A glutamine on a helix of the target, a DUF4358 domain-containing protein from Paenibacillus, meets three residues of the starting binder, a 125-residue nanobody. Every structure and binding call here is computed, and none is measured.

Target sequence: MKELDISNIKEHYSGVTVSDVSSAKVFVSTDGTAREFAIIEANSPQSADIIQSAISSYYNELMNKYQSENAEEYEHLRGYYIHRTRNYVILTISDSTGSGNQLVESYLDKINYDKRA

Starting nanobody: QVQLVESGGGSVQAGGSLRLSCAASGSIRSFNLMGWFRQAPGKEREGVAALAVYTGNTYYANSVKGRFTVSLDNAKNTVYLQMNSLKPEDTALYYCAAAESMNIGNLEKELYDYWGQGTQVTVSA

Predicted complex (target, then binder):
Amino acid sequence: MKELDISNIKEHYSGVTVSDVSSAKVFVSTDGTAREFAIIEANSPQSADIIQSAISSYYNELMNKYQSENAEEYEHLRGYYIHRTRNYVILTISDSTGSGNQLVESYLDKINYDKRA
Amino acid sequence: QVQLVESGGGSVQAGGSLRLSCAASGSIRSFNLMGWFRQAPGKEREGVAALAVYTGNTYYANSVKGRFTVSLDNAKNTVYLQMNSLKPEDTALYYCAAAESMNIGNLEKELYDYWGQGTQVTVSA
């Protein structure tokens, strides 16, 4: 996987600008799969709503495209997880269906995220 | 804390219609999914319909497709379930639910974090 530069976030998640974002880690596949891991901290609840809307639209467009064009990659996209907690918005696209919450919890623990903040 | 309150339940004859409402005390934009579940006596609670808050995509159990419609009124912070062509087997306690997460299991009760108290729907033959 490769980390996206935050300056490219608007091009990747249409509707999100750098001014919405307090911090972000976005990793995309380099092997031609749709694997993705994103954790984005918004500057405000309103910015979190914007980011959540943009990520939801992004995923929906991927699903629509691949449902008609690439059945194999479409099945991989079904292993997604989108989560909102406070000002964080999280997307995972992995091979593991329904386990995205556990991956998010493990990653937050690794970066010492304080869930109480 | 978000509270969900269902209304609109009642008794109706087969072939009739009812519209259930679910009012949320806090903004539903903090959720990814709003869902409707039902539980008949002696059965497991089952997913009926769900709506993705940010895309408007809808999901239905096969038993209700074409008869039930889930919708959202953002201004009223309220989710609806329009139930048409009701059958006696639709008799159940109907619950509204909300989830902070979204994945492919959008009709699975384990995904949902917040639940209403339920409203009874009874369909007579």

Numbering is sequential along each chain, not an antibody scheme. The glutamine is target Gln52, and its helix also presents Asp49, Ser53, Ser56 and Asn60 to the binder's CDR1 and CDR2. CDR3 runs along a target strand, Tyr80 to Arg84. The starting design is the first lead.

## Mutant 1: Y54R

The predicted binding call for Y54R is a large loss. Binder Tyr54, in CDR2, hydrogen-bonds to target Asp49 and rests against Gln52 and Ser53. The mutant has no reliable pose, suggesting that a flexible cation cannot replace the ring, even near an aspartate.

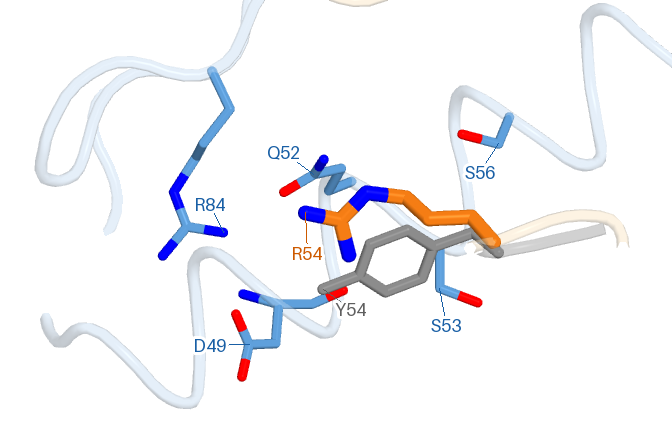
Y54R overlaid on the lead's pose near target Asp49, Gln52 and Ser53, with the old side chain gray, the new one orange and the target blue. Each close-up shows one of several predicted models, with close polar atoms joined by dashes; some don't hold up in repeat predictions, and the text doesn't count them.

## Mutant 2: Y54F/S101N/M102F

Introduced into this binder, Y54F/S101N/M102F is a major setback for predicted binding. In the lead, binder Ser101 hydrogen-bonds to target Tyr81 and His83, while Met102 lies against Tyr80 and pairs backbones with Ile82. The mutant enlarges both and strips the hydroxyl from position 54. Its placement is uncertain, and the blame cannot be divided.

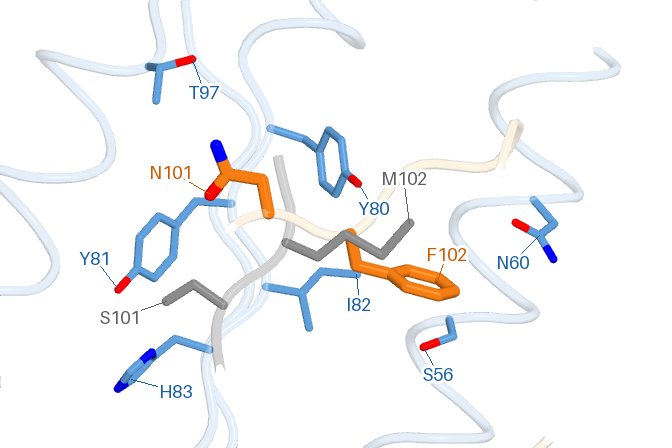
M102F and S101N beside target Tyr80, Tyr81, Ile82 and His83.

## Mutant 3: Y54F/M102T/I104L

Assessed Y54F/M102T/I104L; the binder is predicted to fall far short of the current lead. Threonine shortens the side chain that meets target Tyr80, and leucine reshapes the one against Arg78. No dependable pose emerges, and the shared Y54F obscures what these CDR3 replacements do.

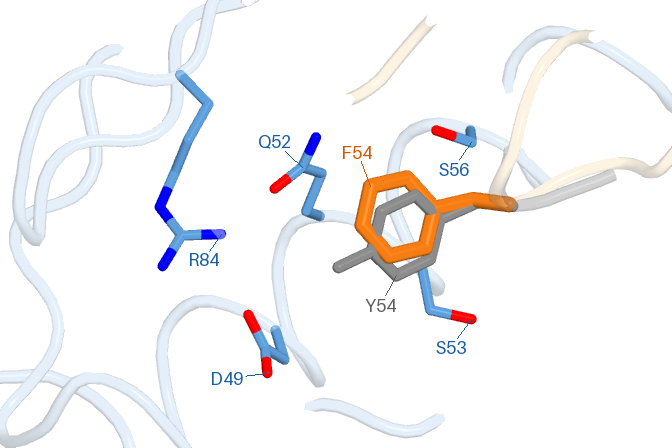
Y54F overlaid on the lead's pose near target Asp49, Gln52 and Ser53.

## Mutant 4: R29I/Y54W/M102G

For R29I/Y54W/M102G, the computed call is a steep loss. The lead's contacts with target Asp49 come from a salt bridge by binder Arg29 and the Tyr54 hydrogen bond. Both side chains go, as does that of Met102. Any of the three could account for the unresolved pose.

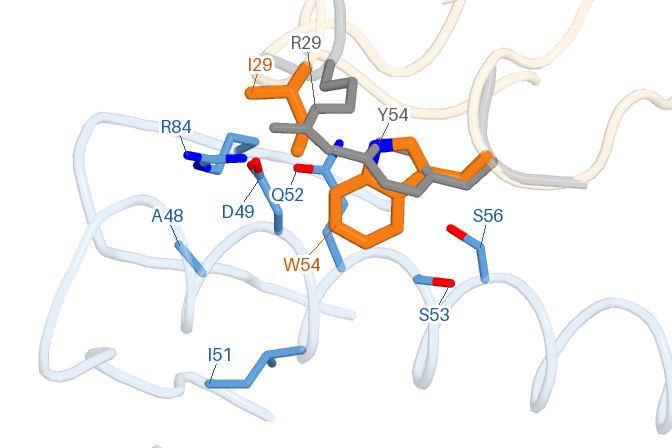
Y54W and R29I overlaid on the lead's pose near target Asp49, Gln52 and Ser53.

## Mutant 5: R29E/S30I/N32H

In CDR1, R29E/S30I/N32H is a severe setback for modelled binding. Glutamate puts like charge where arginine paired with target Asp49, and histidine replaces the amide bonded to Gln52. Binder Ser30 only grazes the target in the lead. Repulsion is plausible, but untestable here without a trustworthy pose.

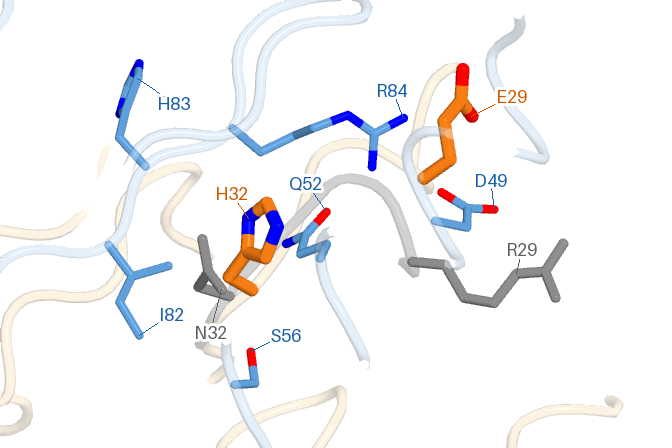
N32H and R29E overlaid on the lead's pose near target Asp49, Gln52 and Ile82.

## Mutant 6: Y54F

Assessed Y54F alone; predicted binding drops far below that of the current lead. Only the hydroxyl that bonds to target Asp49 is removed, yet the model no longer places the binder convincingly. This part of the helix seems to favor a ring with a polar group. Y54F could by itself explain mutants 2 and 3.

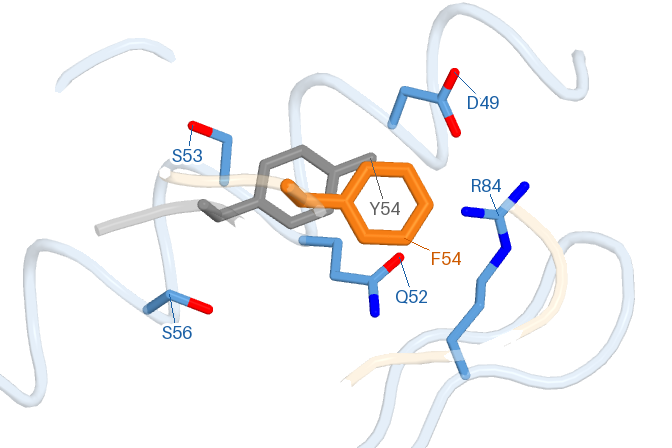
Y54F beside target Asp49, Gln52 and Ser53.

## Mutant 7: E100Y/N103G/I104F

The predicted call for E100Y/N103G/I104F is a gain, and this mutant becomes the current lead. Binder Tyr100 keeps glutamate's backbone pairing with target Arg84. Gly103, like the asparagine, only brushes Tyr80 and Tyr81, and Phe104 touches Arg78 more lightly than isoleucine did.

Elsewhere, binder Ser30 settles against Arg84, and Tyr54 loses its bond to Asp49, so that particular bond is dispensable here. The contacts do not clearly explain the gain, and no single replacement can be credited.

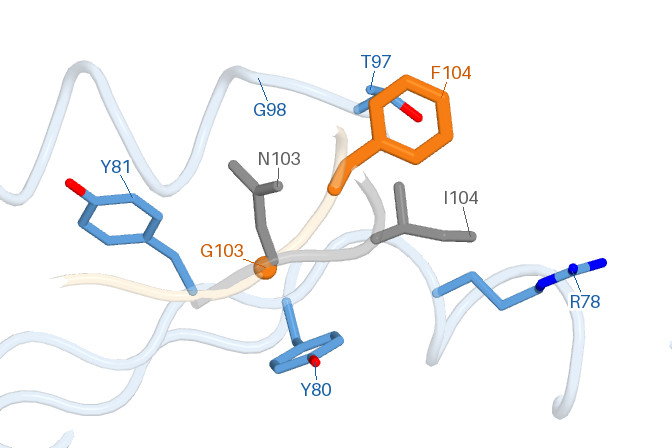
I104F and N103G beside target Arg78, Tyr80 and Tyr81.

## Mutant 8: Y54H

Added to this binder, Y54H improves predicted binding and is carried forward in the current lead. Tyrosine was only packing against target Gln52 and Ser53; histidine keeps that packing and hydrogen-bonds to both. A smaller ring with its own donor and acceptor appears to suit these polar neighbors.

CDR1 also gains hydrogen bonds: Arg29 to target Ser53, the Ser30 backbone to Gln52, and Asn32 to the backbone of Ile82.

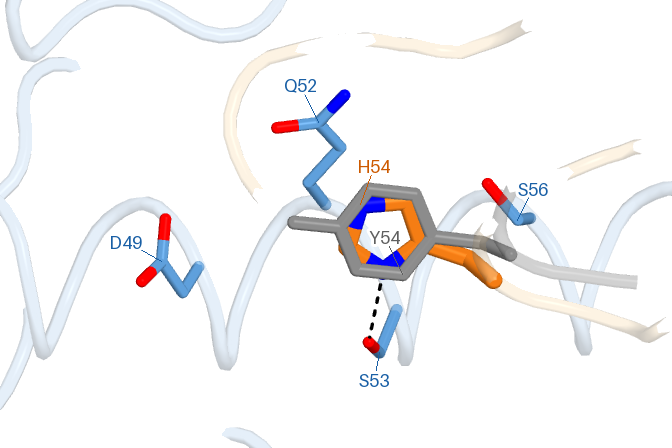
Y54H beside target Asp49, Gln52, Ser53 and Ser56.

## Mutant 9: N32D

Assessed N32D; the binder is expected to perform far worse than the current lead. Binder Asn32 bridges helix and strand, bonding to target Gln52 and the Ile82 backbone. Aspartate has nearly the same shape but is charged and lacks the amide donor, which probably explains why no credible pose remains.

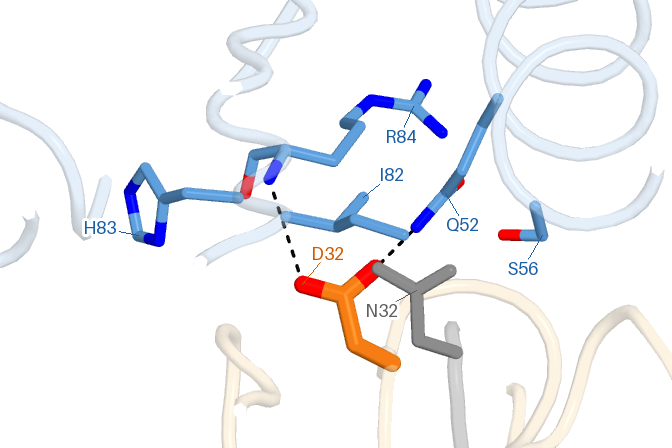
N32D beside target Gln52, Ile82 and Arg84.

## Mutant 10: R29Q/N57F/S101H

The modelled call for R29Q/N57F/S101H is a large loss. Binder Gln29 rests on target Asp49 without arginine's bond to Ser53. Phe57 gives up the bond to Asn60 and finds no stable partner. His101 lies against Tyr81 and His83 but bonds to neither, and Met102 stops packing against Ile82. The combined loss of hydrogen bonds is a likely cause.

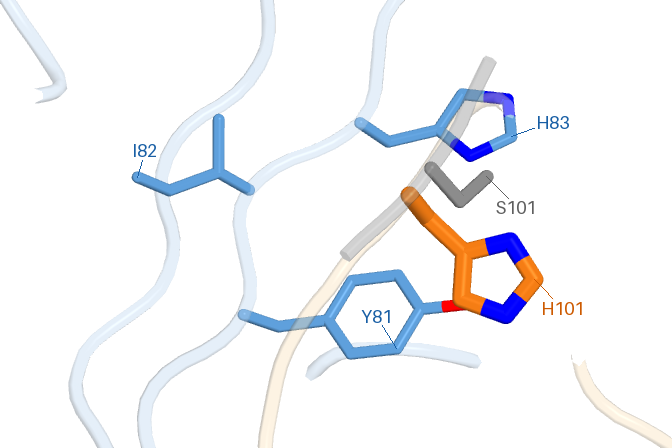
S101H beside target Tyr81, Ile82 and His83.

## Mutant 11: S30H/F31N/N57Q

Introduced together, S30H/F31N/N57Q are neutral for predicted binding and are not kept. Binder positions 30 and 31 bond to target Gln52 through the backbone, and both bonds survive. His30 adds Arg86 to its Arg84 contact, and Met102 gains packing on Tyr80. Gln57 loses the bond to Asn60, so that bond is either minor or offset.

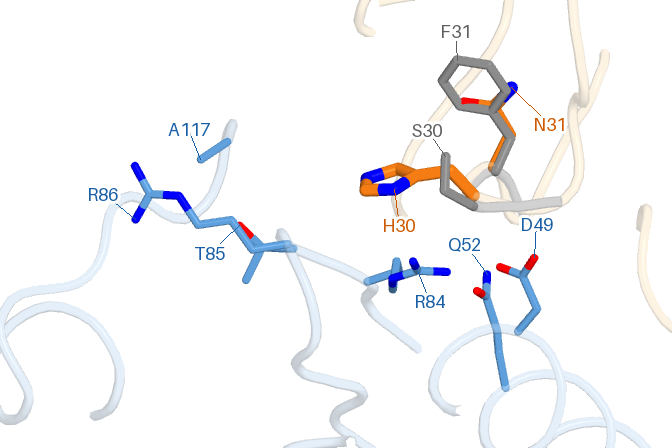
S30H and F31N beside target Gln52, Arg84 and Arg86.

## Mutant 12: Y100V/S101P/G103E

Assessed Y100V/S101P/G103E; the binder trails the current lead badly in predicted binding, with no settled pose. Valine removes the ring that, in this lead, contacts target Arg116. Proline removes the hydroxyl serving Tyr81 and His83, and glutamate adds charge near Tyr80. Proline may also distort the paired backbone, though its effect is not isolated.

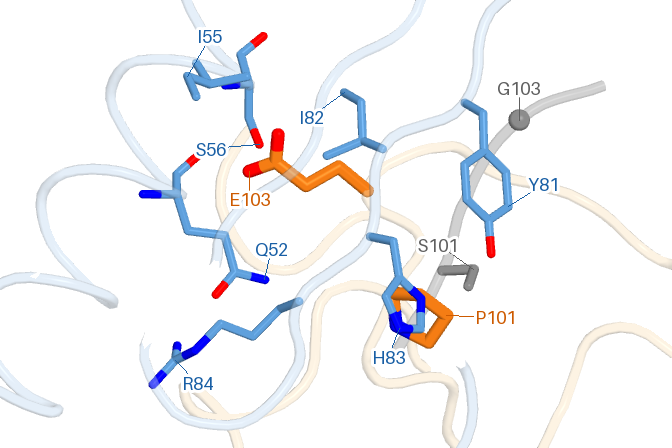
S101P and G103E overlaid on the lead's pose near target Tyr81, Ile82 and His83.

## Mutant 13: M102P

The computed binding call for M102P is a heavy loss. Binder Met102 both packs against target Ile82 and hydrogen-bonds to it, backbone to backbone. Proline has no backbone NH and restricts the chain, so broken strand pairing is a reasonable explanation for the lack of a firm pose.

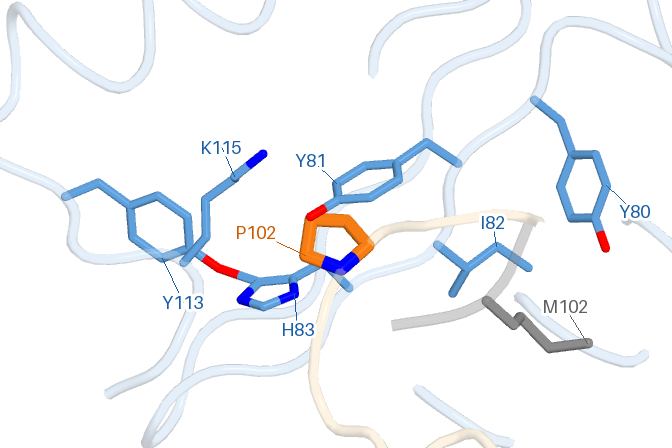
M102P overlaid on the lead's pose near target Tyr80, Tyr81 and Ile82.

## Mutant 14: G103D

In this binder, G103D is a neutral change for predicted binding, and glycine stays. Where glycine skims target Tyr80, aspartate makes a backbone hydrogen bond to it and lies against Tyr81. Binder Met102 and Phe104 gain packing on Tyr80, while Met102 loses its packing on Ile82. The rearrangement brings no net benefit.

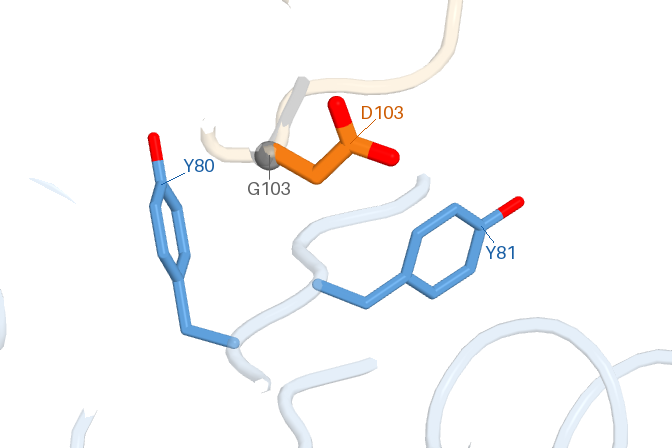
G103D beside target Tyr80 and Tyr81.

## Mutant 15: R29N/S30F/T55K

Assessed R29N/S30F/T55K; the binder is predicted to underperform the current lead by a wide margin. Asparagine shortens the side chain that reaches target Ser53, phenylalanine adds bulk by Arg84, and lysine replaces a compact threonine against Ser56. Crowding or lost reach could be responsible, but the pose is too uncertain to tell.

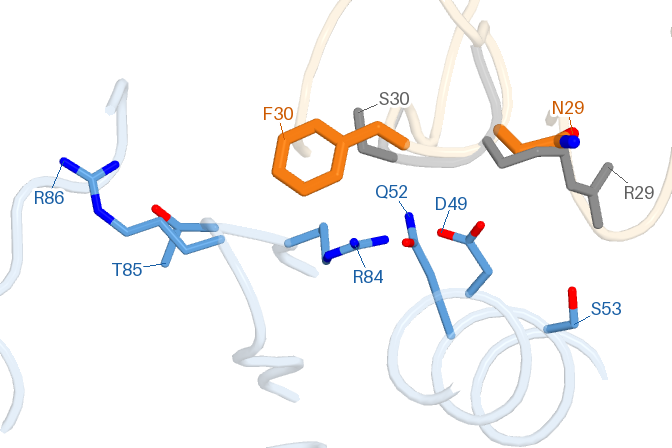
S30F and R29N overlaid on the lead's pose near target Gln52, Ser53 and Arg84.

## Mutant 16: Y100F

The predicted call for Y100F is no change, and tyrosine is retained. The backbone pairing with target Arg84 persists, the Arg116 contact drops away, and binder Met102 picks up Tyr80. Unlike the hydroxyl at position 54 in the starting design, this one appears expendable.

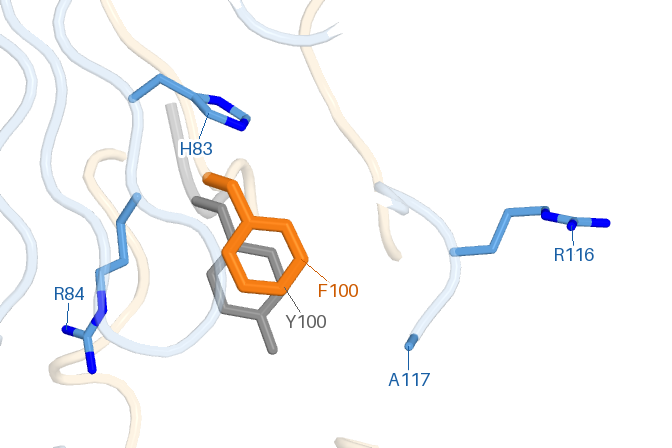
Y100F beside target His83, Arg84 and Arg116.

## Mutant 17: R29K/H54S/Y100W

Placed in this binder, R29K/H54S/Y100W is a major setback for expected binding and leaves no convincing pose. Lysine alters the donor to target Ser53, serine removes the ring against Gln52 and Ser53, and tryptophan adds bulk near Arg116. Losing the ring fits the earlier results at position 54, but the other replacements may contribute.

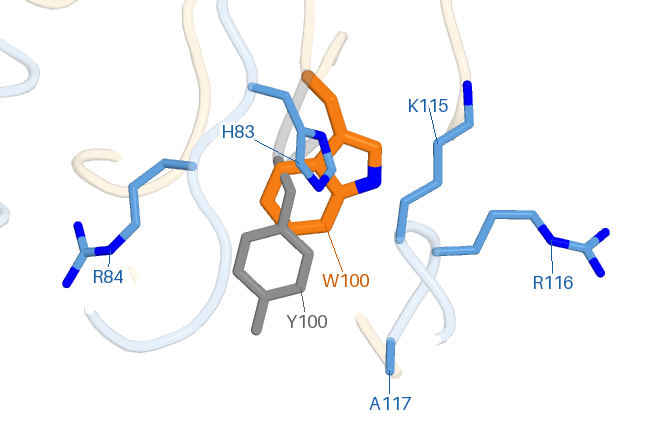
Y100W beside target His83, Arg84 and Arg116.

## The best design and what the target favors

Mutant 8, carrying Y54H/E100Y/N103G/I104F, is best overall. Its predicted binding is far better than the starting design's, and its interface is modelled with confidence.

Final nanobody: QVQLVESGGGSVQAGGSLRLSCAASGSIRSFNLMGWFRQAPGKEREGVAALAVHTGNTYYANSVKGRFTVSLDNAKNTVYLQMNSLKPEDTALYYCAAAYSMGFGNLEKELYDYWGQGTQVTVSA

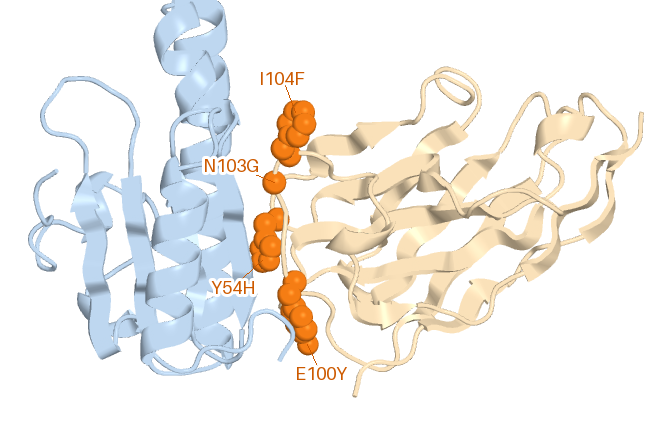
The final complex, with the target pale blue, the binder pale orange and side chains that differ from the start as orange spheres.

On the helix, the predictions favor a hydrogen-bond network around target Gln52 and Ser53. Binder position 54 does best with histidine, a compact polar ring, and position 32 with asparagine, which also reaches the Ile82 backbone. Positions 30 and 31 bond through their backbones and tolerate some side-chain change. Every mutant replacing Arg29 fares badly, though always alongside other replacements.

On the strand, they favor backbone pairing of binder positions 100 and 102 with target Arg84 and Ile82. Tyrosine and phenylalanine serve about equally at 100, and glycine and aspartate at 103. Ser101 supplies a small hydroxyl to Tyr81 and His83 and is worth keeping, although it is never varied alone.

The clearest things to avoid, by these predictions, are arginine or phenylalanine at binder position 54, aspartate at 32 and proline at 102.